The target was the Tm-1-like ATP-binding domain-containing protein from Escherichia coli.

Target sequence: MKDTSNFVYIATTADTKGQELEYVRRLIAALNLPTRTVDLSTRRLPFDSPADIGPEDVARHHPAGADAVFCASRGQVIAAMATAFERFILTRRDIAALLGLGGSGGTAIITPAMQQLPIGLPKVMVSSMA

Starting binder: MKREELRRRYRKYLMMAKPALEAFPEIDPDPEVEVEFYWGNRPKAKLEVKVSRENLEDVREKLRELGEELFEEILEEEE

Structure prediction before any mutation:
């Protein structure tokens, strides 16, 4: 399939930043910029994620499978999801820009992927300092 | 031509930082926020700021200035 449309990818841990995600998505969409939201929650949710791309969809990109993320110890779970997210992002051909939202955990998940994406692709990380 | 296209793209997507800066004060009072720009594997630029409704425009102007400086730096290093 030819790349006919590119999206602003908006990534966060929606289990803790879901209100911020929806606020940001709505305002970017109002600027006539197509969006794709990505939920990087490190636990399987009892309900479907509100994001376009849920945490299972991201986590299955981990080389050892999604359980490498969801069954990881507390000391390992951030790095595991960061690995999965980096691999997920590198499979995409429709990224116009990447915006990350998070606290310290979300920042650690998202920014490794930003450093791997090519020059010329805008990448902005907005981190709350707790 | 290529320079102007990159500049247009960069400016267009700088606007995506504004909604994020607005979202945090709506949910947390007086949050301290860090905005980081990434440009391939080049050094990132960073802005650390306490955000409020009163200073949003000033913060956006600083963000715009930082982004333009980073963009010019990247173009000068392209060989």
């Amino acid at each position: 399939m030819k790349d006919t449309s590119n999206f602003v990818y908006i990534a966060t841990t929606a289990d803790t930043k879901g209100q911020e995600l929806e606020y940001v998505r709505r305002l970017i969409a109002a600027l006539n910029l197509p969006t794709r939201t990505v939920d990087l929650s490190t636990r399987r949710l009892p309900f479907d994620s509100p994001a376009d791309i849920g945490p299972e969809d991201v986590a299955r990109h981990h080389p050892a499978g999604a359980d490498a993320v969801f069954c990881a110890s507390r000391g390992q779970v951030i790095a595991a999801m960061a690995t999965a997210f980096e691999r997920f992002i590198l499979t995409r051909r429709d990224i116009a820009a990447l915006l990350g939202l998070g606290g310290s955990g979300g920042t650690a998940i998202i920014t490794p992927a930003m450093q791997q994406l090519p020059i010329g692709l805008p990448k902005v990380m907005v981190s709350s300092m707790a | 031509m290529k320079r102007e296209e990159l500049r247009r793209r960069y400016r267009k997507y700088l606007m995506m930082a504004k909604p994020a800066l607005e979202a945090f004060p709506e949910i947390d009072p007086d949050p301290e926020v860090e905005v980081e720009f990434y440009w391939g594997n080049r050094p990132k630029a960073k802005l650390e700021v306490k955000v409020s409704r009163e200073n949003l425009e000033d913060v956006r102007e600083k963000l715009r200035e930082l982004g333009e400086e980073l963009f010019e730096e990247i173009l000068e290093e392209e060989e």

All structures and effects described here were predicted computationally, and none was checked in the lab.

The first mutant, G40L, changed a binder loop glycine that only grazed target M114, Q115, L117, I119 and K123. The predicted effect was negative. No reliable complex emerged, perhaps because the loop needed glycine's flexibility or lacked room for leucine.

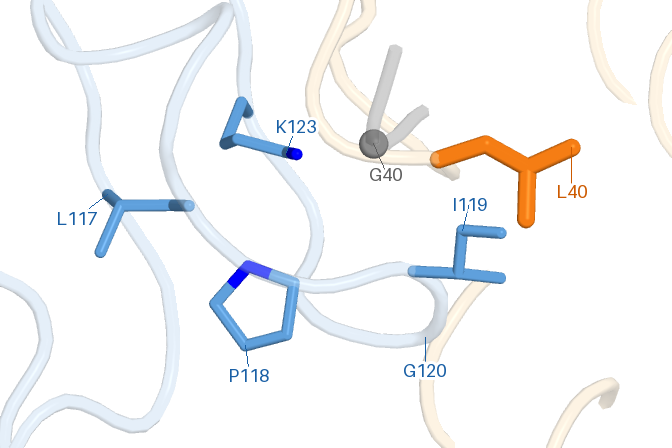
G40L laid onto the reference pose, with the old residue gray, the new one orange, and target residues including L117, I119 and K123 blue. The close-ups each come from a single predicted structure, whose polar contacts are dashed; the text counts only contacts that most of the models share.

Y38L changed a tyrosine in the binder's first strand that packed against target T111, M114, Q115 and K123 and shared a backbone hydrogen bond with K123. This was a poorer predicted binder. Its placement became uncertain, suggesting that leucine could not replace the broad ring.

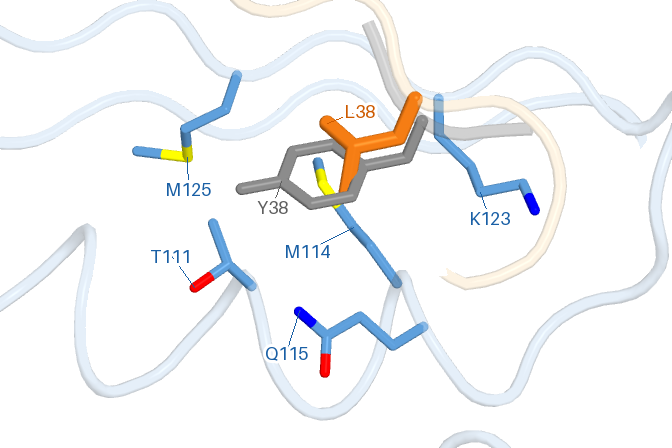
Y38L beside target T111, M114, Q115 and K123.

Y13V and E26L came together in the first helix, where Y13 touched target V8, L33, A96, A97 and P122, and E26 touched target Y23. Predicted binding was essentially unchanged, and the starting design remained the reference. V13 kept only P122 and L26 still met Y23, so the tyrosine's other contacts may have been dispensable, unless the mutations offset each other.

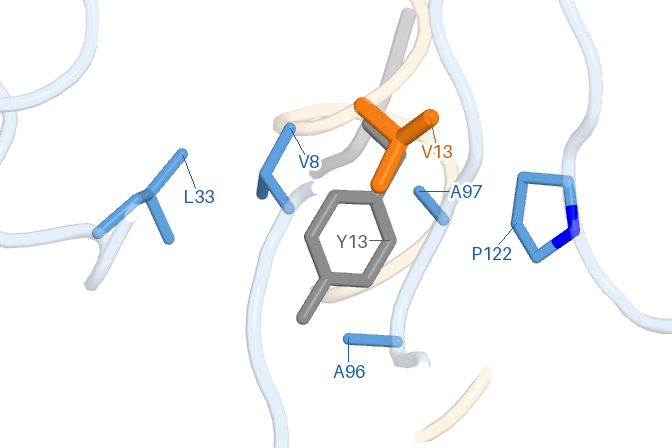
Y13V beside target V8, L33, A96, A97 and P122.

Y38S put serine in place of the ring lying against target T111, M114, Q115 and K123. The result was a predicted loss. The binder found no dependable position, and a small polar side chain probably left that patch uncovered.

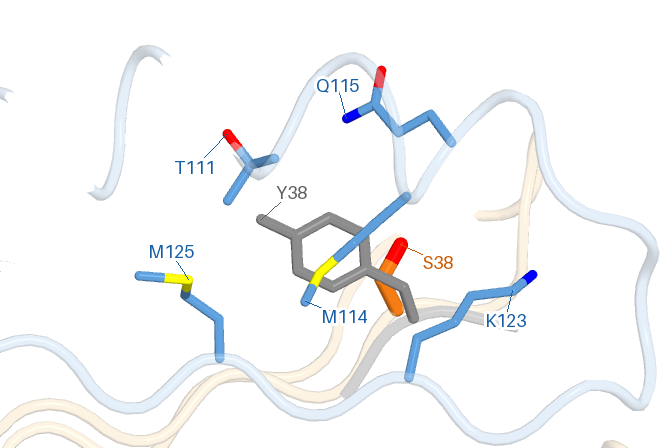
Y38S with target T111, M114, Q115 and K123.

The next mutant combined Y13I, Y38Q and G40W, altering the helix contact around target P122, the strand contact around target M114, and the glycine near target I119. Its predicted effect was negative. No trustworthy structure was available to apportion blame, though positions 38 and 40 had each been sensitive alone.

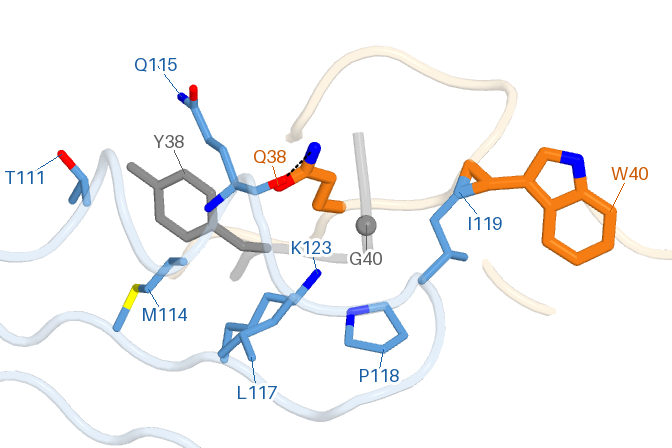
Y38Q and G40W near target M114, Q115, I119 and K123.

Y38W exchanged the tyrosine on target T111, M114, Q115 and K123 for tryptophan. It gave a large predicted gain and became the reference. W38 kept the same partners and backbone hydrogen bond, while binder M15, M16 and A20 gained contacts with target L33, L98 and L99, respectively. The larger ring probably covered the patch better and may have helped seat the helix.

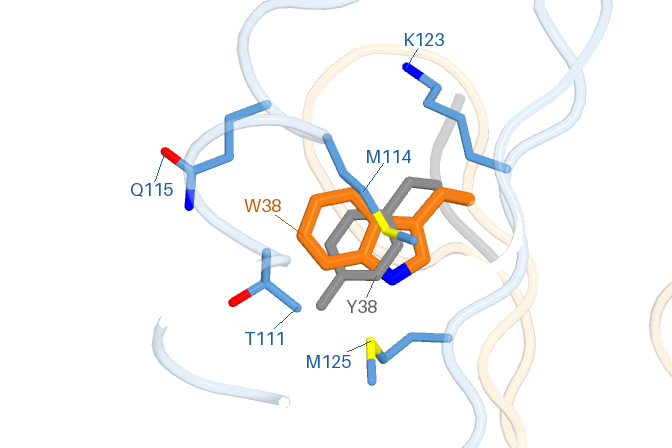
Y38W against target T111, M114, Q115 and K123.

A17R and A20V changed two helix alanines: A17 brushed target V124, and A20 rested on target L99 and V126. A large predicted loss followed. The complex could not be modelled reliably, and either larger side chain might have crowded this closely packed hydrophobic surface.

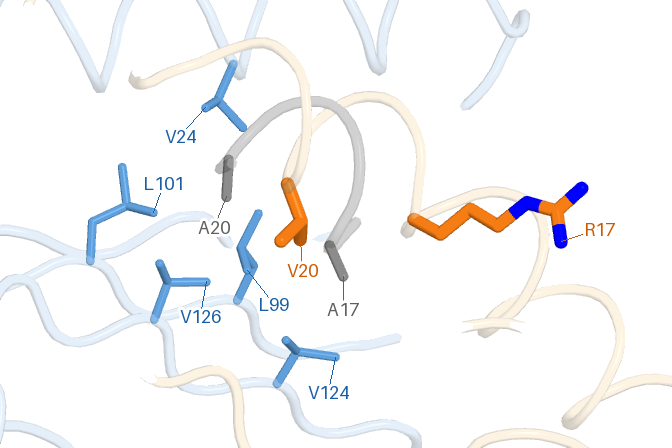
A17R and A20V facing target L99, V124 and V126.

W38V replaced the tryptophan covering target T111, M114, Q115 and K123. This mutant was a far poorer predicted binder. Like leucine and serine, valine gave no convincing pose, so the site seemed to need aromatic area more than a strand-favoring residue.

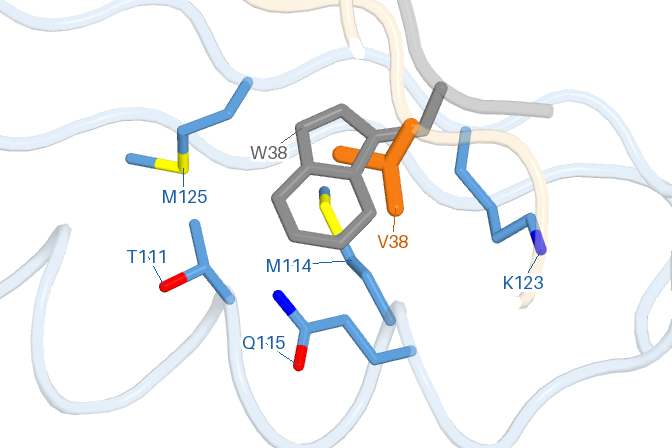
W38V beside target T111, M114, Q115 and K123.

W39K changed the neighboring loop tryptophan, which lay against target I119 and G120. The predicted effect was strongly negative. The binding arrangement was left unresolved, plausibly because a flexible, charged lysine could not reproduce the ring's flat contact with the target loop.

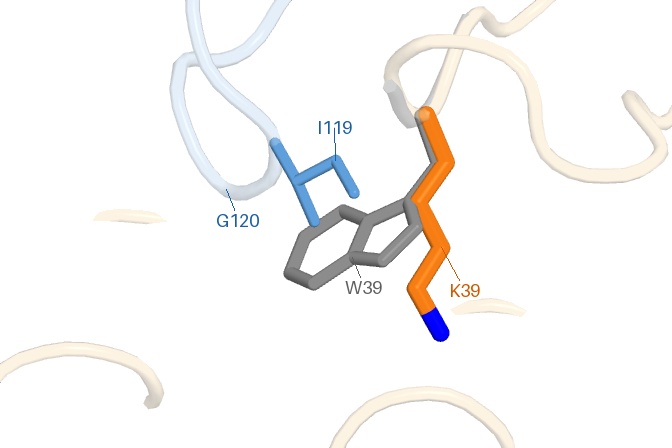
W39K next to target I119 and G120.

K12I, Y13W and V33Y were tried together. In the reference, helix residue K12 now touched target P122, Y13 touched target P122, K123 and V124, and strand residue V33 skimmed target V126 and S127. The combination was a predicted loss. I12 and W13 met only P122, while Y33 reached target V126 and S128. Among other shifts, binder A20 lost target V126, so the added bulk may have displaced the helix.

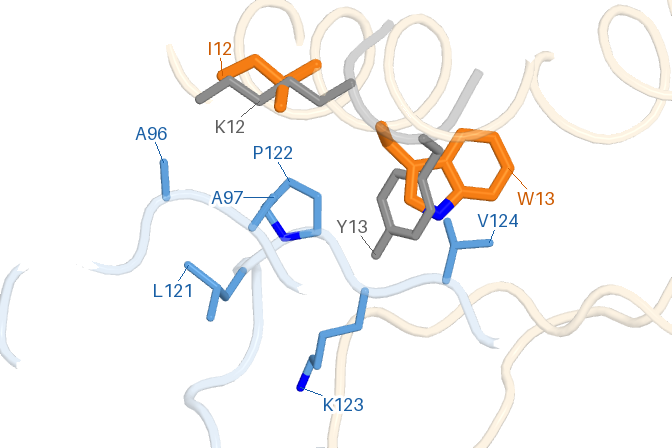
K12I and Y13W near target P122, K123 and V124.

I27F changed a residue at the end of the first helix that contacted target Q19 and E20. This was a better predicted binder and was carried forward. F27 kept both contacts and added target Y23, suggesting useful packing between the aromatic rings.

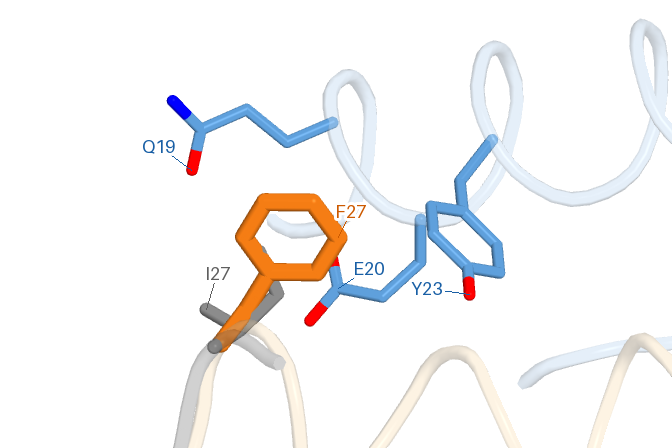
I27F with target Q19, E20 and Y23.

E36Q and E48R replaced two glutamates: E36 made a backbone hydrogen bond with target M125, while E48, in the second strand, had no consistent target partner. The predicted effect was positive, and both mutations entered the reference. Q36 kept the bond and also packed against M125, and R48 reached target M129. Added packing or reduced negative charge could have contributed.

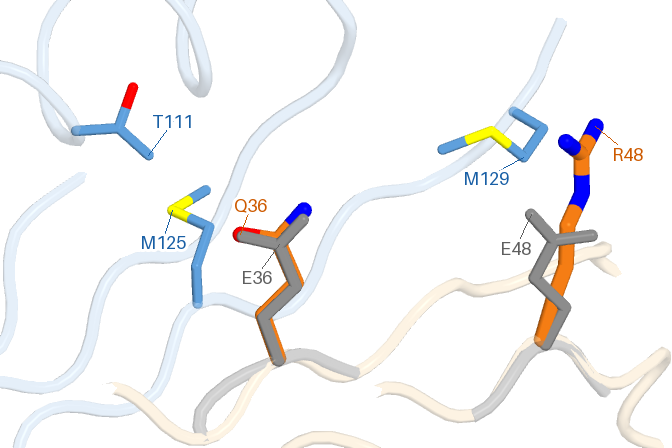
E36Q and E48R near target T111, M125 and M129.

F24I changed a helix phenylalanine that touched target K17, V126 and S128. It produced a predicted loss. I24 scarcely reached V126, and binder A23 lost target E20, so the shorter, branched side chain apparently failed to span the gap.

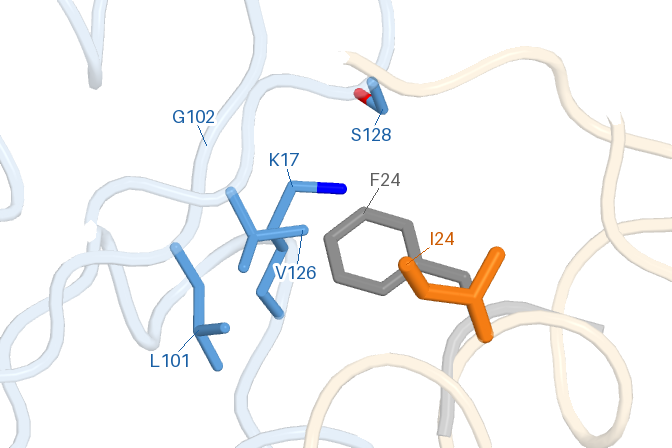
F24I among target K17, L101, V126 and S128.

P19A replaced a proline within the first helix, set against target V24, L27 and I28. A predicted gain made this the new reference. A19 kept L27 and I28, which also picked up binder K22's predecessor E22 and binder M15, respectively, while contacts around binder A23 and F24 shifted. Alanine restores the backbone NH that proline lacks, and probably allowed a more regular helix.

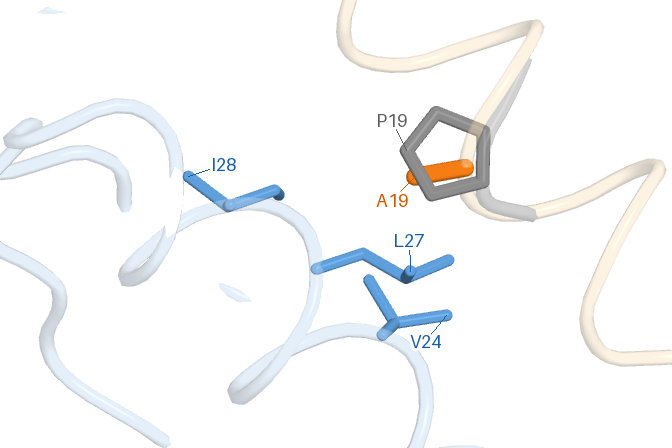
P19A facing target V24, L27 and I28.

Q36E restored glutamate where glutamine packed against target M125 and bonded to its backbone, leaving R48 in place. The predicted loss was large. The hydrogen bond survived but the M125 packing vanished, and binder F24 regained target S128. This isolated a benefit of Q36 in this background. Such small contact changes hardly explained the size, though partly burying a charge may have been costly.

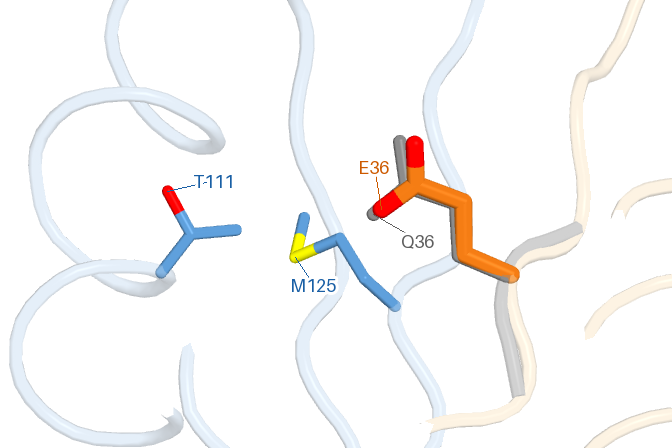
Q36E beside target T111 and M125.

Y13F, M15I and E22K all lay in the first helix. Y13 touched target P122, K123 and V124; M15 touched target I28, L31 and L33; and E22 touched target Y23 and L27. The mutant was a better predicted binder, and all three mutations were kept. Each new residue retained those partners. Elsewhere, binder K12 gained target A97, A19 gained target V24, and W39 traded target I119 for a backbone hydrogen bond with target G120, while Q36 lost its packing against target M125. A subtly better fit seemed likely, but no single mutation could be credited.

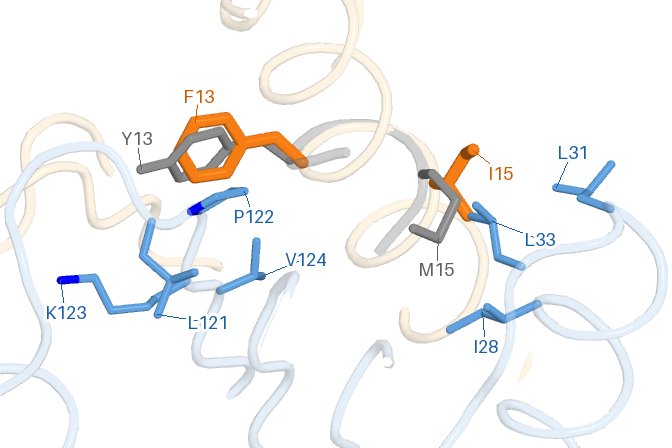
Y13F and M15I with target I28, L31, L33, P122, K123 and V124.

F27L and F37Y changed the helix ring on target Q19, E20 and Y23 and the strand ring on target V124. Together they had a strongly negative predicted effect. The new leucine missed Y23, while Y37 kept V124. Binder A19 and F24 lost target V24 and K17, respectively, although Q36 packed against target M125 again. Either the missing aromatic contact or a poorly accommodated tyrosine hydroxyl could have been responsible.

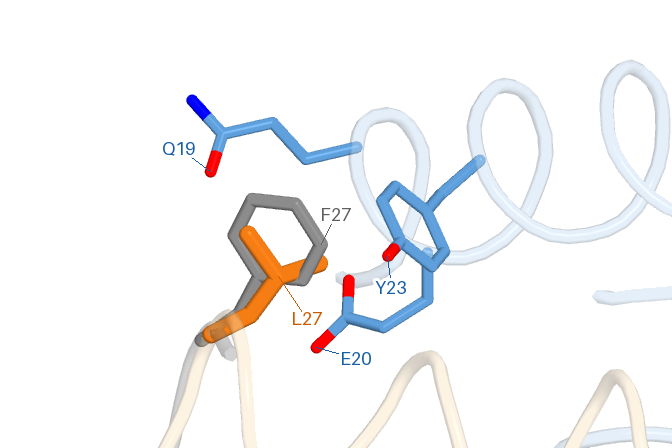
F27L beside target Q19, E20 and Y23.

The best design overall carried Y13F, M15I, P19A, E22K, I27F, E36Q, Y38W and E48R, and was a far better predicted binder than the start.

Final binder: MKREELRRRYRKFLIMAKAALKAFPEFDPDPEVEVQFWWGNRPKAKLRVKVSRENLEDVREKLRELGEELFEEILEEEE

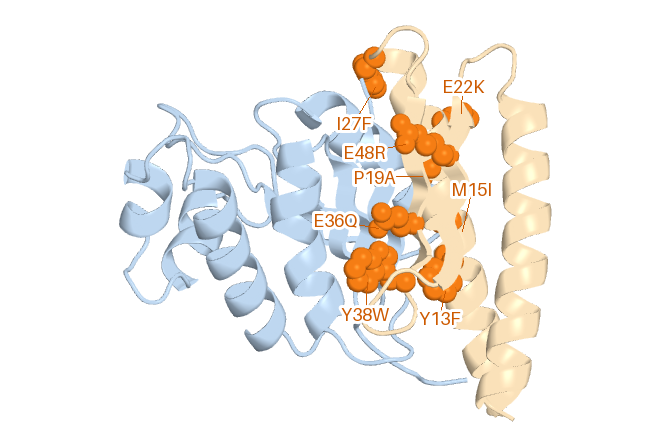
The final complex, with the target pale blue, the binder pale orange, and side chains that differ from the start as orange spheres.

The predictions favored a binder that paired a strand with this target and laid a hydrophobic helix alongside it. Binder positions 32, 34, 36 and 38 made backbone hydrogen bonds with target M129, S127, M125 and K123. That strand and the following loop did best with neutral glutamine at 36, a large aromatic at 38 (tryptophan over tyrosine), tryptophan at 39 and glycine at 40.

On the helix, F13, I15 and M16 covered nonpolar target surface around L31, L99, P122 and V124, though their separate contributions were never isolated. The predictions favored alanine over proline at 19, and phenylalanine at 24 and 27 to reach target V126 and Y23. They argued against non-aromatic replacements at 24 or 38, glutamate at 36, lysine at 39, bulk at 40, and enlarging the alanines at 17 and 20 together.